Client: My target is a chorismate pyruvate-lyase family protein from Streptomycetaceae: MSEAASLATDSVTRMLLASDGSTTRLLQAITGQPLTVLVDMQNEVRVATLPEEVRAVLGLRDGDAVVERRSRLLTPDRSVVSVNHVVLDPVALAGNGAPSRTVPIGVQLREHQVPQFREALDSGNGVWPLEGASTPCAFKAYVIHDARGGRTYVHESFNPRIVRPCRHHGVGSQPR

My starting design is a 64-residue minibinder: SDLIERLIELQEMIDEKFEEIEEAASNGDDDDGGKDELLELIEELIELYEEYNKVVREYVRQQQ

Predicted starting complex, target first:
């Protein structure tokens, strides 16, 4: 592995965490591999059943209904690249449908001239959910705001065997 | 609003940079010149996203 490839790997994590939700297309561009989506569940649920951090950002009442989706992004050899959690409020669902995991959010905004904006909530290292141990992984969470006031919560965790976790801790950490 | 117009402008710049990265990443030769170019494009894209996020945060603040 060349030093150039190693530096690009660290920069790829930084780019993925900074991005506005275009991670599928970015990963396809950097790796040269087509990626596919596997939807694990998509159901209407009550706000009360959601984690507190999701309830707080949606600003809905416990009895309100939302659409919750959990999915995985797969390589051609069926390795899981990411585990994804999306929650759409009713306004977002009516206006936009589920966010596409294969179309960059920026392309959607330019193509439709509709102001959809990503508000960053958190990013860094979390726990990779598909292994039993506390394996760290890079993650990001954000809220998409649409022109009608609809909100979509998104949480993306990246497989640490494919996307290097952040170097926020230890020697050389540069939070700035 | 002025912030919405700025967000649209930033998104256009981000899309252009993304295309530059896609082209640079698809080149077959991974020499030092190619590495430097790709890394610089990635850093430029990160800076554009950071500006975009800052403008979005201001927009959300004004809606409160």
């Amino acid at each position: 592995m060349s030093e150039a490839a190693s530096l690009a790997t660290d920069s790829v994590t930084r780019m993925l965490l900074a991005s506005d939700g275009s991670t599928t297309r970015l990963l396809q561009a950097i790796t040269g591999q087509p990626l596919t989506v596997l939807v694990d569940m998509q159901n209407e649920v009550r706000v009360a059943t959601l984690p507190e951090e999701v309830r707080a950002v949606l600003g809905l009442r416990d009895g309100d209904a939302v659409v919750e989706r959990r999915s995985r992004l797969l390589t051609p050899d069926r390795s899981v690249v990411s585990v994804n959690h999306v929650v759409l409020d009713p306004v977002a669902l009516a206006g936009n449908g589920a966010p596409s995991r294969t179309v960059p959010i920026g392309v959607q905004l330019r193509e439709h001239q509709v102001p959809q904006f990503r508000e960053a909530l958190d990013s860094g290292n979390g726990v990779w959910p598909l292994e039993g141990a506390s394996t760290p992984c890079a993650f990001k969470a954000y809220v998409i705001h649409d022109a009608r006031g609809g909100r979509t919560y998104v949480h993306e965790s990246f497989n640490p065997r494919i996307v290097r976790p952040c170097r926020h801790h230890g020697v050389g950490s540069q939070p700035r | 609003s002025d912030l919405i117009e700025r967000l649209i402008e930033l998104q256009e710049m981000i899309d252009e940079k993304f295309e530059e990265i896609e082209e640079a990443a698809s080149n077959g030769d991974d020499d030092d010149g190619g590495k430097d170019e790709l890394l610089e494009l990635i850093e430029e894209l990160i800076e554009l996203y950071e500006e975009y996020n800052k403008v979005v945060r201001e927009y959300v603040r004004q809606q409160q």

Where does it sit?

Consultant: Its two helices lie across a largely helical surface. Binder Ile42, Leu45 and Ile46 gather around target Met15, binder Phe18 meets target Arg25 and Leu26, and the end of the second helix reaches target Phe117. Every structure and binding effect here is computed, not measured.

Client: What does the first round, A25T+N53I, do?

Consultant: It is predicted to diminish binding, and no reliable pose emerges. Binder Ala25 grazes target Ala29 and Ile30, while binder Asn53 hydrogen-bonds to target Arg118 and the Ala18 backbone. Isoleucine's side chain cannot make those bonds, which may contribute.

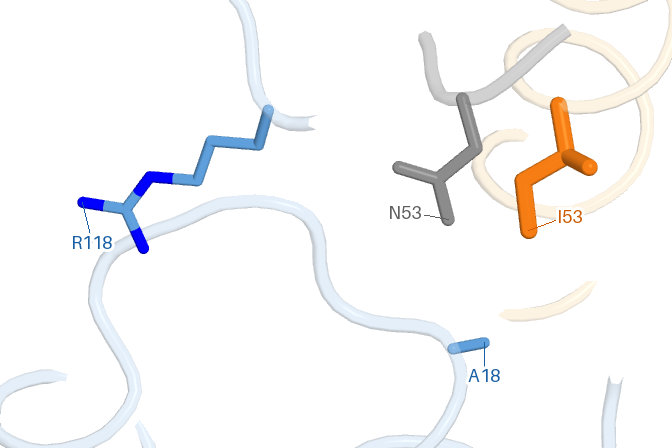
N53I beside target Ala18 and Arg118, with the old side chain gray, the new one orange and target residues blue. Each close-up shows one of several predicted models, with close polar atoms joined by dashes; the text goes by what most predictions agree on, which may be fewer bonds.

Client: And I21V, in the first helix?

Consultant: It is far superior by the score and becomes the running best. Binder Ile21 only brushes target Met15, and the smaller valine has no consistent target contact, so the contacts leave this gain unexplained.

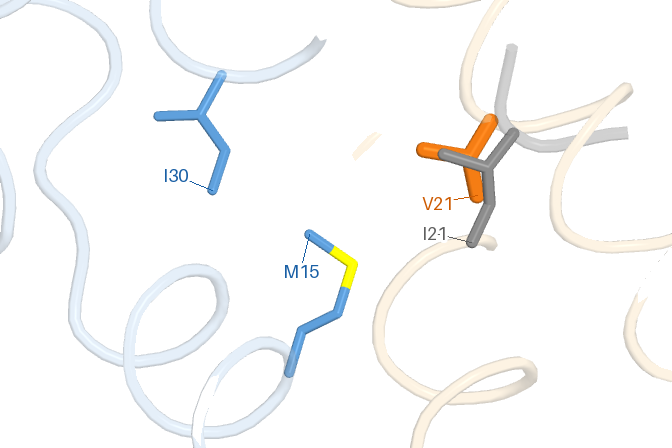
I21V near target Met15 and Ile30.

Client: What about I42N+Y59W?

Consultant: The pair is predicted to diminish binding sharply, leaving the pose uncertain. Binder Ile42 rests against target Ser11 and Met15, and binder Tyr59 against target Phe117. Polar asparagine may suit the greasy methionine poorly, though the bulkier tryptophan could also be responsible.

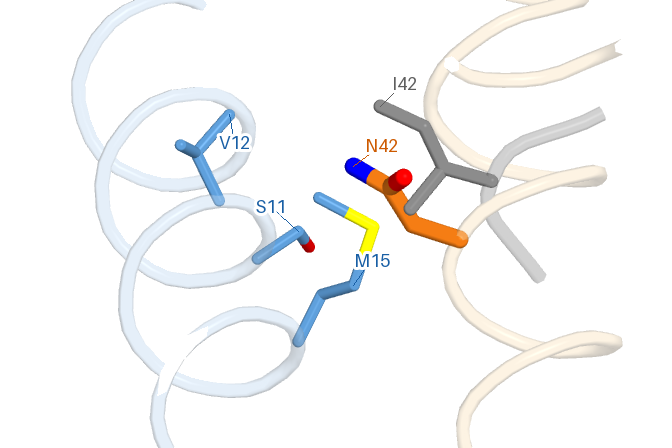
I42N with target Ser11, Val12 and Met15.

Client: How does E16A+N53W+Y59I fare?

Consultant: By the score it is far inferior, with no dependable pose. Binder Glu16 has no lasting target contact, but the other mutations replace the asparagine bonded to target Ala18's backbone and the ring against target Phe117. Their effects cannot be separated.

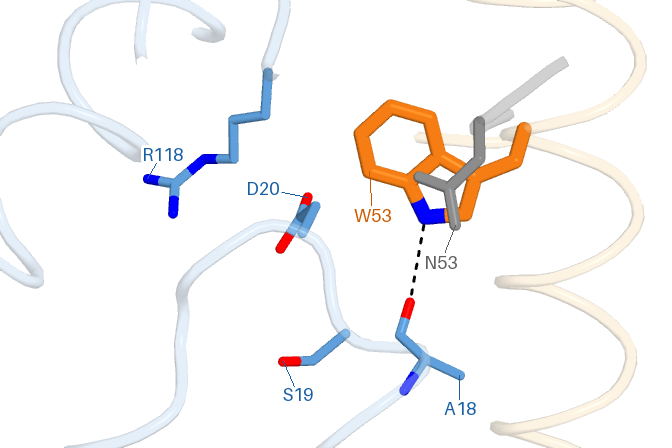
N53W among target Ala18, Ser19, Asp20 and Arg118.

Client: And I8A+I42Y?

Consultant: These are predicted to diminish binding greatly. Binder Tyr42 keeps isoleucine's contacts with target Ser11 and Met15 and adds Val12, while position 8 has no stable contact either way. Touching more is evidently not enough: the ring may fit awkwardly, or alanine may weaken the binder's own packing.

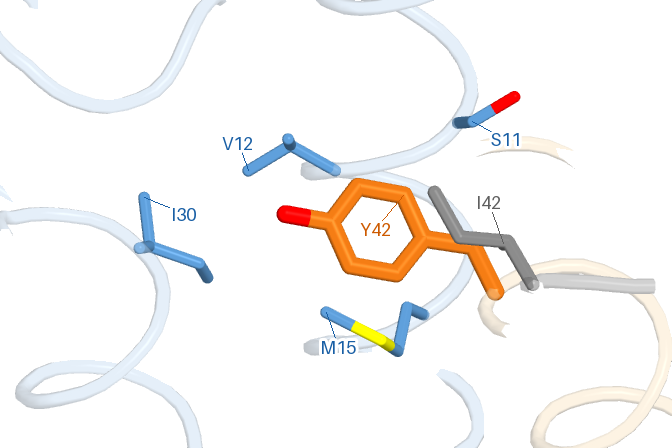
I42Y with target Ser11, Val12, Met15 and Ile30.

Client: What happens with F18Y+N53S?

Consultant: It is far inferior by the score and cannot be placed confidently. Tyrosine adds a hydroxyl to the binder ring lying against target Arg25 and Leu26, and serine may be too short to reach target Ala18's backbone as asparagine does. Either could matter.

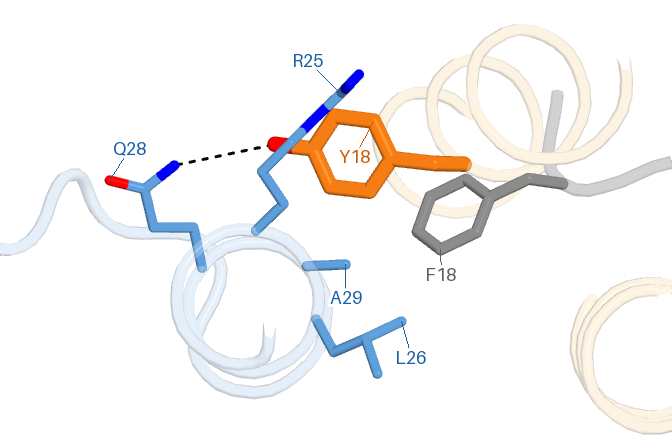
F18Y beside target Arg25, Leu26, Gln28 and Ala29.

Client: And D32E alone?

Consultant: It is about level by the score, so Asp32 stays. The mutation lengthens an acidic side chain in the binder's second helix, and neither version holds a contact with the target.

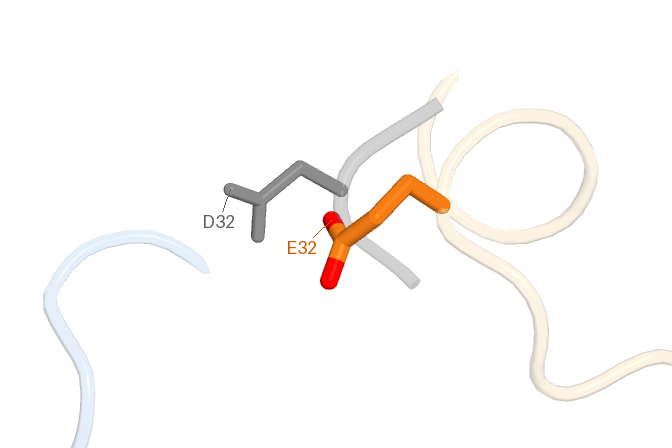
D32E, with no target residue close enough to draw.

Client: What of I4F+F18L+K35E+E50F?

Consultant: The set is predicted to diminish binding, and the pose changes. Binder position 4 loses target Val114, and Leu18 keeps target Arg25 but loses Leu26. Previously unengaged, positions 35 and 50 now reach the target: Glu35 touches Leu7, and Phe50 covers Ala18, Ser19 and Asp20, with a backbone hydrogen bond to Asp20. Those additions apparently fail to compensate.

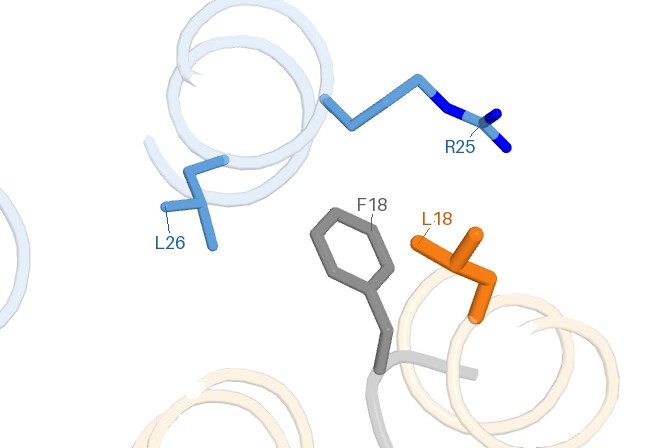
F18L next to target Arg25 and Leu26.

Client: How about D15A+E22K+I42Y+N53S?

Consultant: That round is far inferior by the score, without a trustworthy pose. Binder Asp15 has no firm contact at this stage, but Glu22 forms a salt bridge with target Arg25, which lysine could repel. The binder residues against target Met15 and Ala18 also change, obscuring the cause.

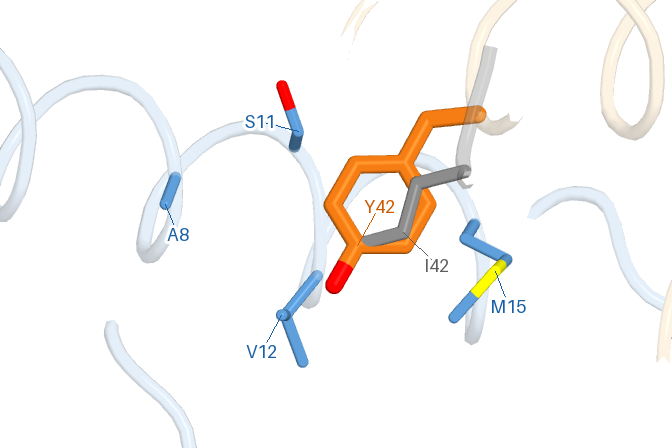
I42Y near target Ala8, Ser11, Val12 and Met15.

Client: And I4S+F18W+N53K+V56L?

Consultant: Together they are predicted to diminish binding severely, and the pose is unresolved. Each alters a binder residue touching the target: Ile4 at Val114, Phe18 at Arg25 and Leu26, Asn53 at Ala18, and Val56 at Phe117. Serine gives up hydrophobic surface and the others add bulk, perhaps upsetting the fit.

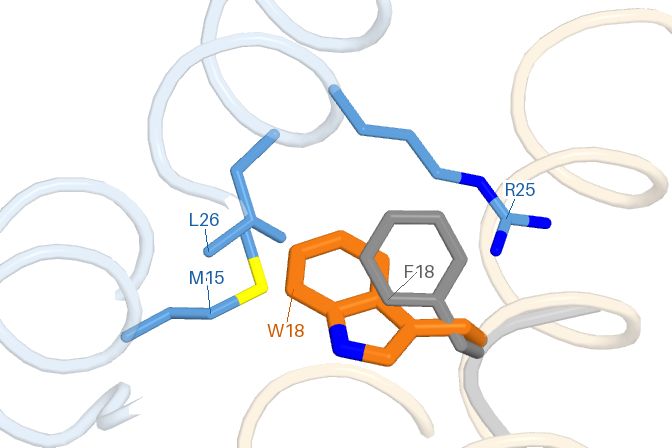
F18W, overlaid on the earlier design's pose, with target Met15, Arg25 and Leu26.

Client: What does D15S+Y49R+V56Q+Y59I give?

Consultant: A design far inferior by the score, with no credible pose. Binder Tyr49's ring against target Ala18 and Ser19 becomes a flexible, charged chain, and both Val56 and Tyr59 are replaced beside target Phe117. Losing those aromatic surfaces is a plausible cause.

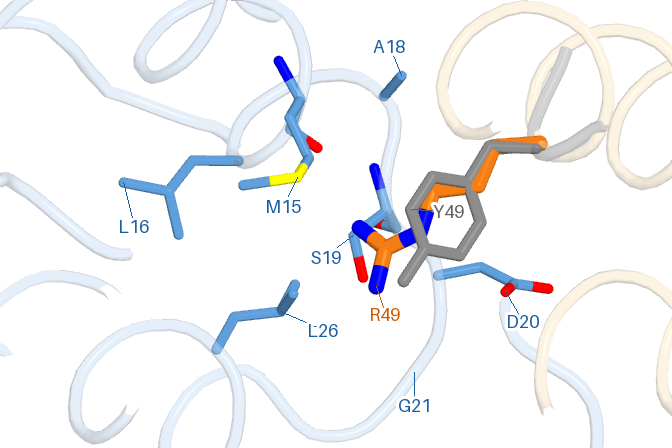
Y49R, overlaid on the earlier design's pose, near target Met15, Ala18, Ser19 and Asp20.

Client: And E22I+V60L?

Consultant: This pair is predicted to boost binding and becomes the running best. Binder Ile22 trades a salt bridge with target Arg25 for hydrophobic contact with Leu26, while binder Glu19 takes over the bridge. The longer Leu60 keeps target Glu119 and also reaches Phe117. Added nonpolar packing with the charge pairing preserved may explain the gain.

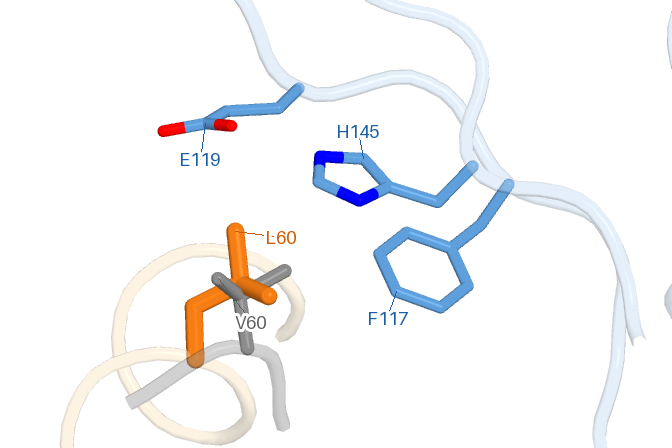
V60L with target Phe117, Glu119 and His145.

Client: What about D15Q+L39Y?

Consultant: It is predicted to leave binding roughly unchanged and is not kept. Binder position 15 gives up its current salt bridge with target Arg110 and just grazes Arg25. Tyr39, like leucine, only skims target Ser11. Binder Phe18 gains target Ser22 while binder Gln11 loses a hydrogen bond to target Asp20, so the changes may cancel.

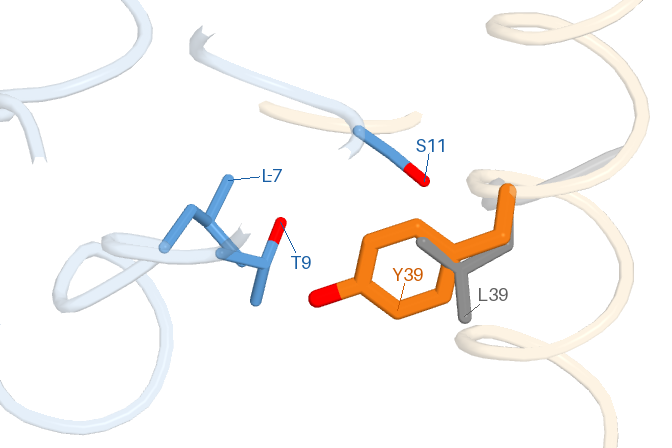
L39Y near target Leu7, Thr9 and Ser11.

Client: How does I4D+I8F do?

Consultant: By the score it is far inferior, and its placement is uncertain. Binder Ile4 now lies against target Pro115, a nonpolar partner likely to suit aspartate badly. Ile8 has no regular target contact, but a ring there could disturb the binder's own packing.

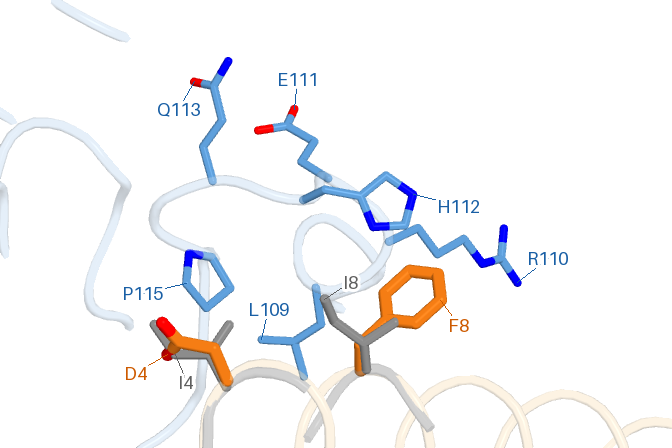
I4D+I8F, overlaid on the earlier design's pose, near target Leu109, Arg110, Gln113 and Pro115.

Client: And A25F+L39T+N53W+V56Q?

Consultant: This combination is superior by the score and becomes the running best, in a shifted pose. Where alanine grazes target Ala29, binder Phe25 nestles against Met15, Ala29 and Ile30, plausibly filling a hydrophobic patch. Binder Trp53, whose ring NH can donate a hydrogen bond, keeps the link to target Ala18's backbone and leans on Asp20 and Arg118.

Binder Gln56 retains target Phe117 and exchanges contact with Glu119 for a hydrogen bond to Arg118's backbone. Binder Thr39 only brushes target Ser11, and binder Leu60 loses target Glu119. N53W and V56Q each appear in earlier losing rounds, so their surroundings seem to matter.

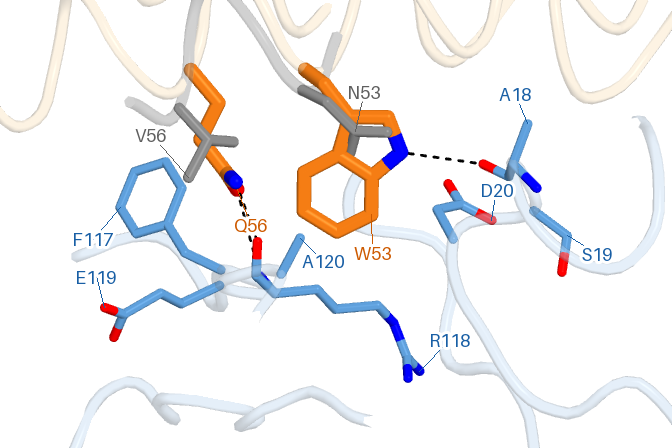
N53W+V56Q with target Ala18, Asp20, Phe117 and Arg118.

Client: What about D15Y+I22M+Y59F?

Consultant: It is predicted to diminish binding. Binder Met22 touches target Arg25 and Ala29 instead of isoleucine's partner Leu26, and Phe59 loses tyrosine's contact with target Pro115. Position 15 is unengaged either way. The lost packing may account for the decline.

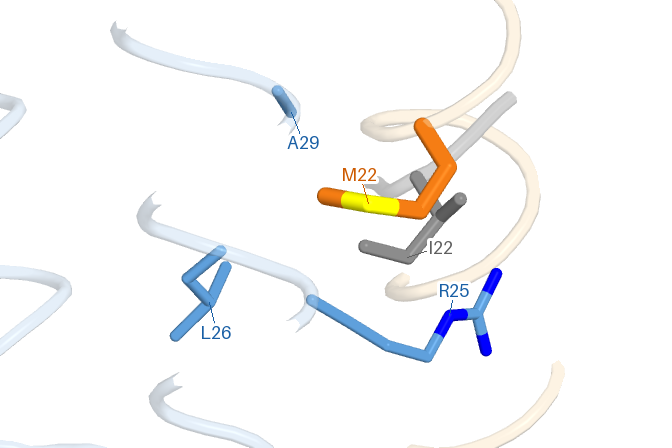
I22M beside target Arg25, Leu26 and Ala29.

Client: And E20K+K35L+D36Y?

Consultant: These are predicted to boost binding and are carried forward. None of the replaced binder residues holds a target contact, nor does Lys20. Leu35, however, meets target Ala4 and Ala5, and Tyr36 meets Ala4, suggesting that these small nonpolar residues suit hydrophobic partners. Binder Asp32 now touches target Ala4 and hydrogen-bonds to Ser2, and binder Thr39 bonds to target Ala8's backbone.

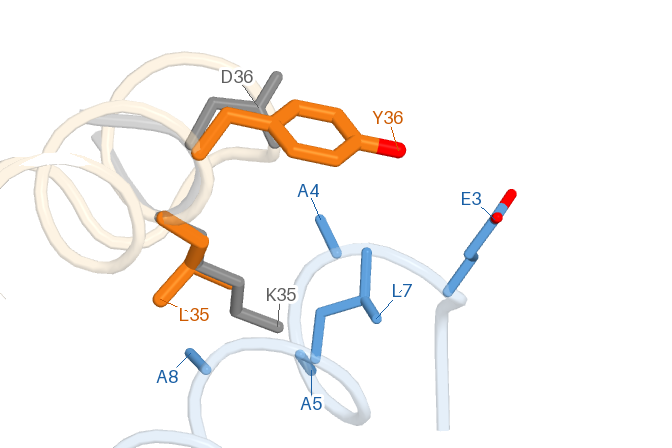
K35L+D36Y near target Ala4, Ala5, Leu7 and Ala8, with the earlier binder overlaid on the variant's pose.

Client: Which design is best overall?

Consultant: That one, carrying I21V, E22I+V60L, A25F+L39T+N53W+V56Q and E20K+K35L+D36Y. It is far superior to the start by the score, with a confidently predicted interface: SDLIERLIELQEMIDEKFEKVIEAFSNGDDDDGGLYELTELIEELIELYEEYWKVQREYLRQQQ

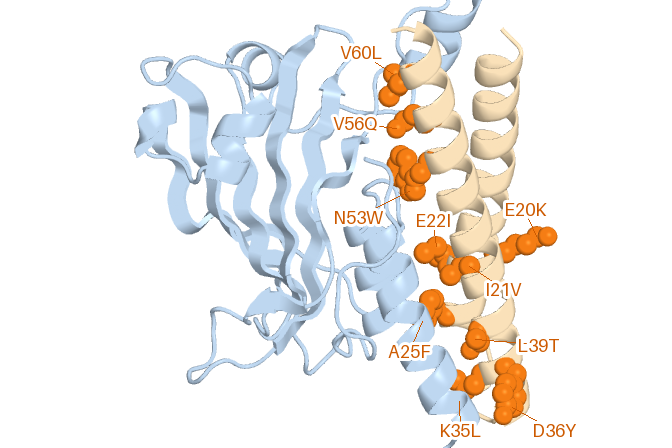
The final complex, with the target pale blue, the binder pale orange and side chains that differ from the start as orange spheres.

Client: So what does this target want from a binder?

Consultant: The predictions favor a hydrophobic center, with binder Val21, Phe25, Ile42, Leu45 and Ile46 around target Met15, and binder Phe18 and Ile22 on target Leu26. Nonpolar or aromatic side chains extend the interface: binder Leu35 and Tyr36 at target Ala4, Ile4 and Ile8 at target Leu109, Tyr49 at target Ala18, Tyr59 at target Pro115, and Leu60 at target Phe117.

They also favor binder acids at 19 and 43, facing target Arg25 and Arg14, and hydrogen-bond donors at 39, 53 and 56 for the backbone of target Ala8, Ala18 and Arg118, respectively.

Avoid polar replacements for binder Ile4, asparagine or tyrosine at 42, and swapping the rings at 18, 49 and 59. All appear only in rounds with weaker predicted binding, though always alongside other mutations, so these warnings are tentative.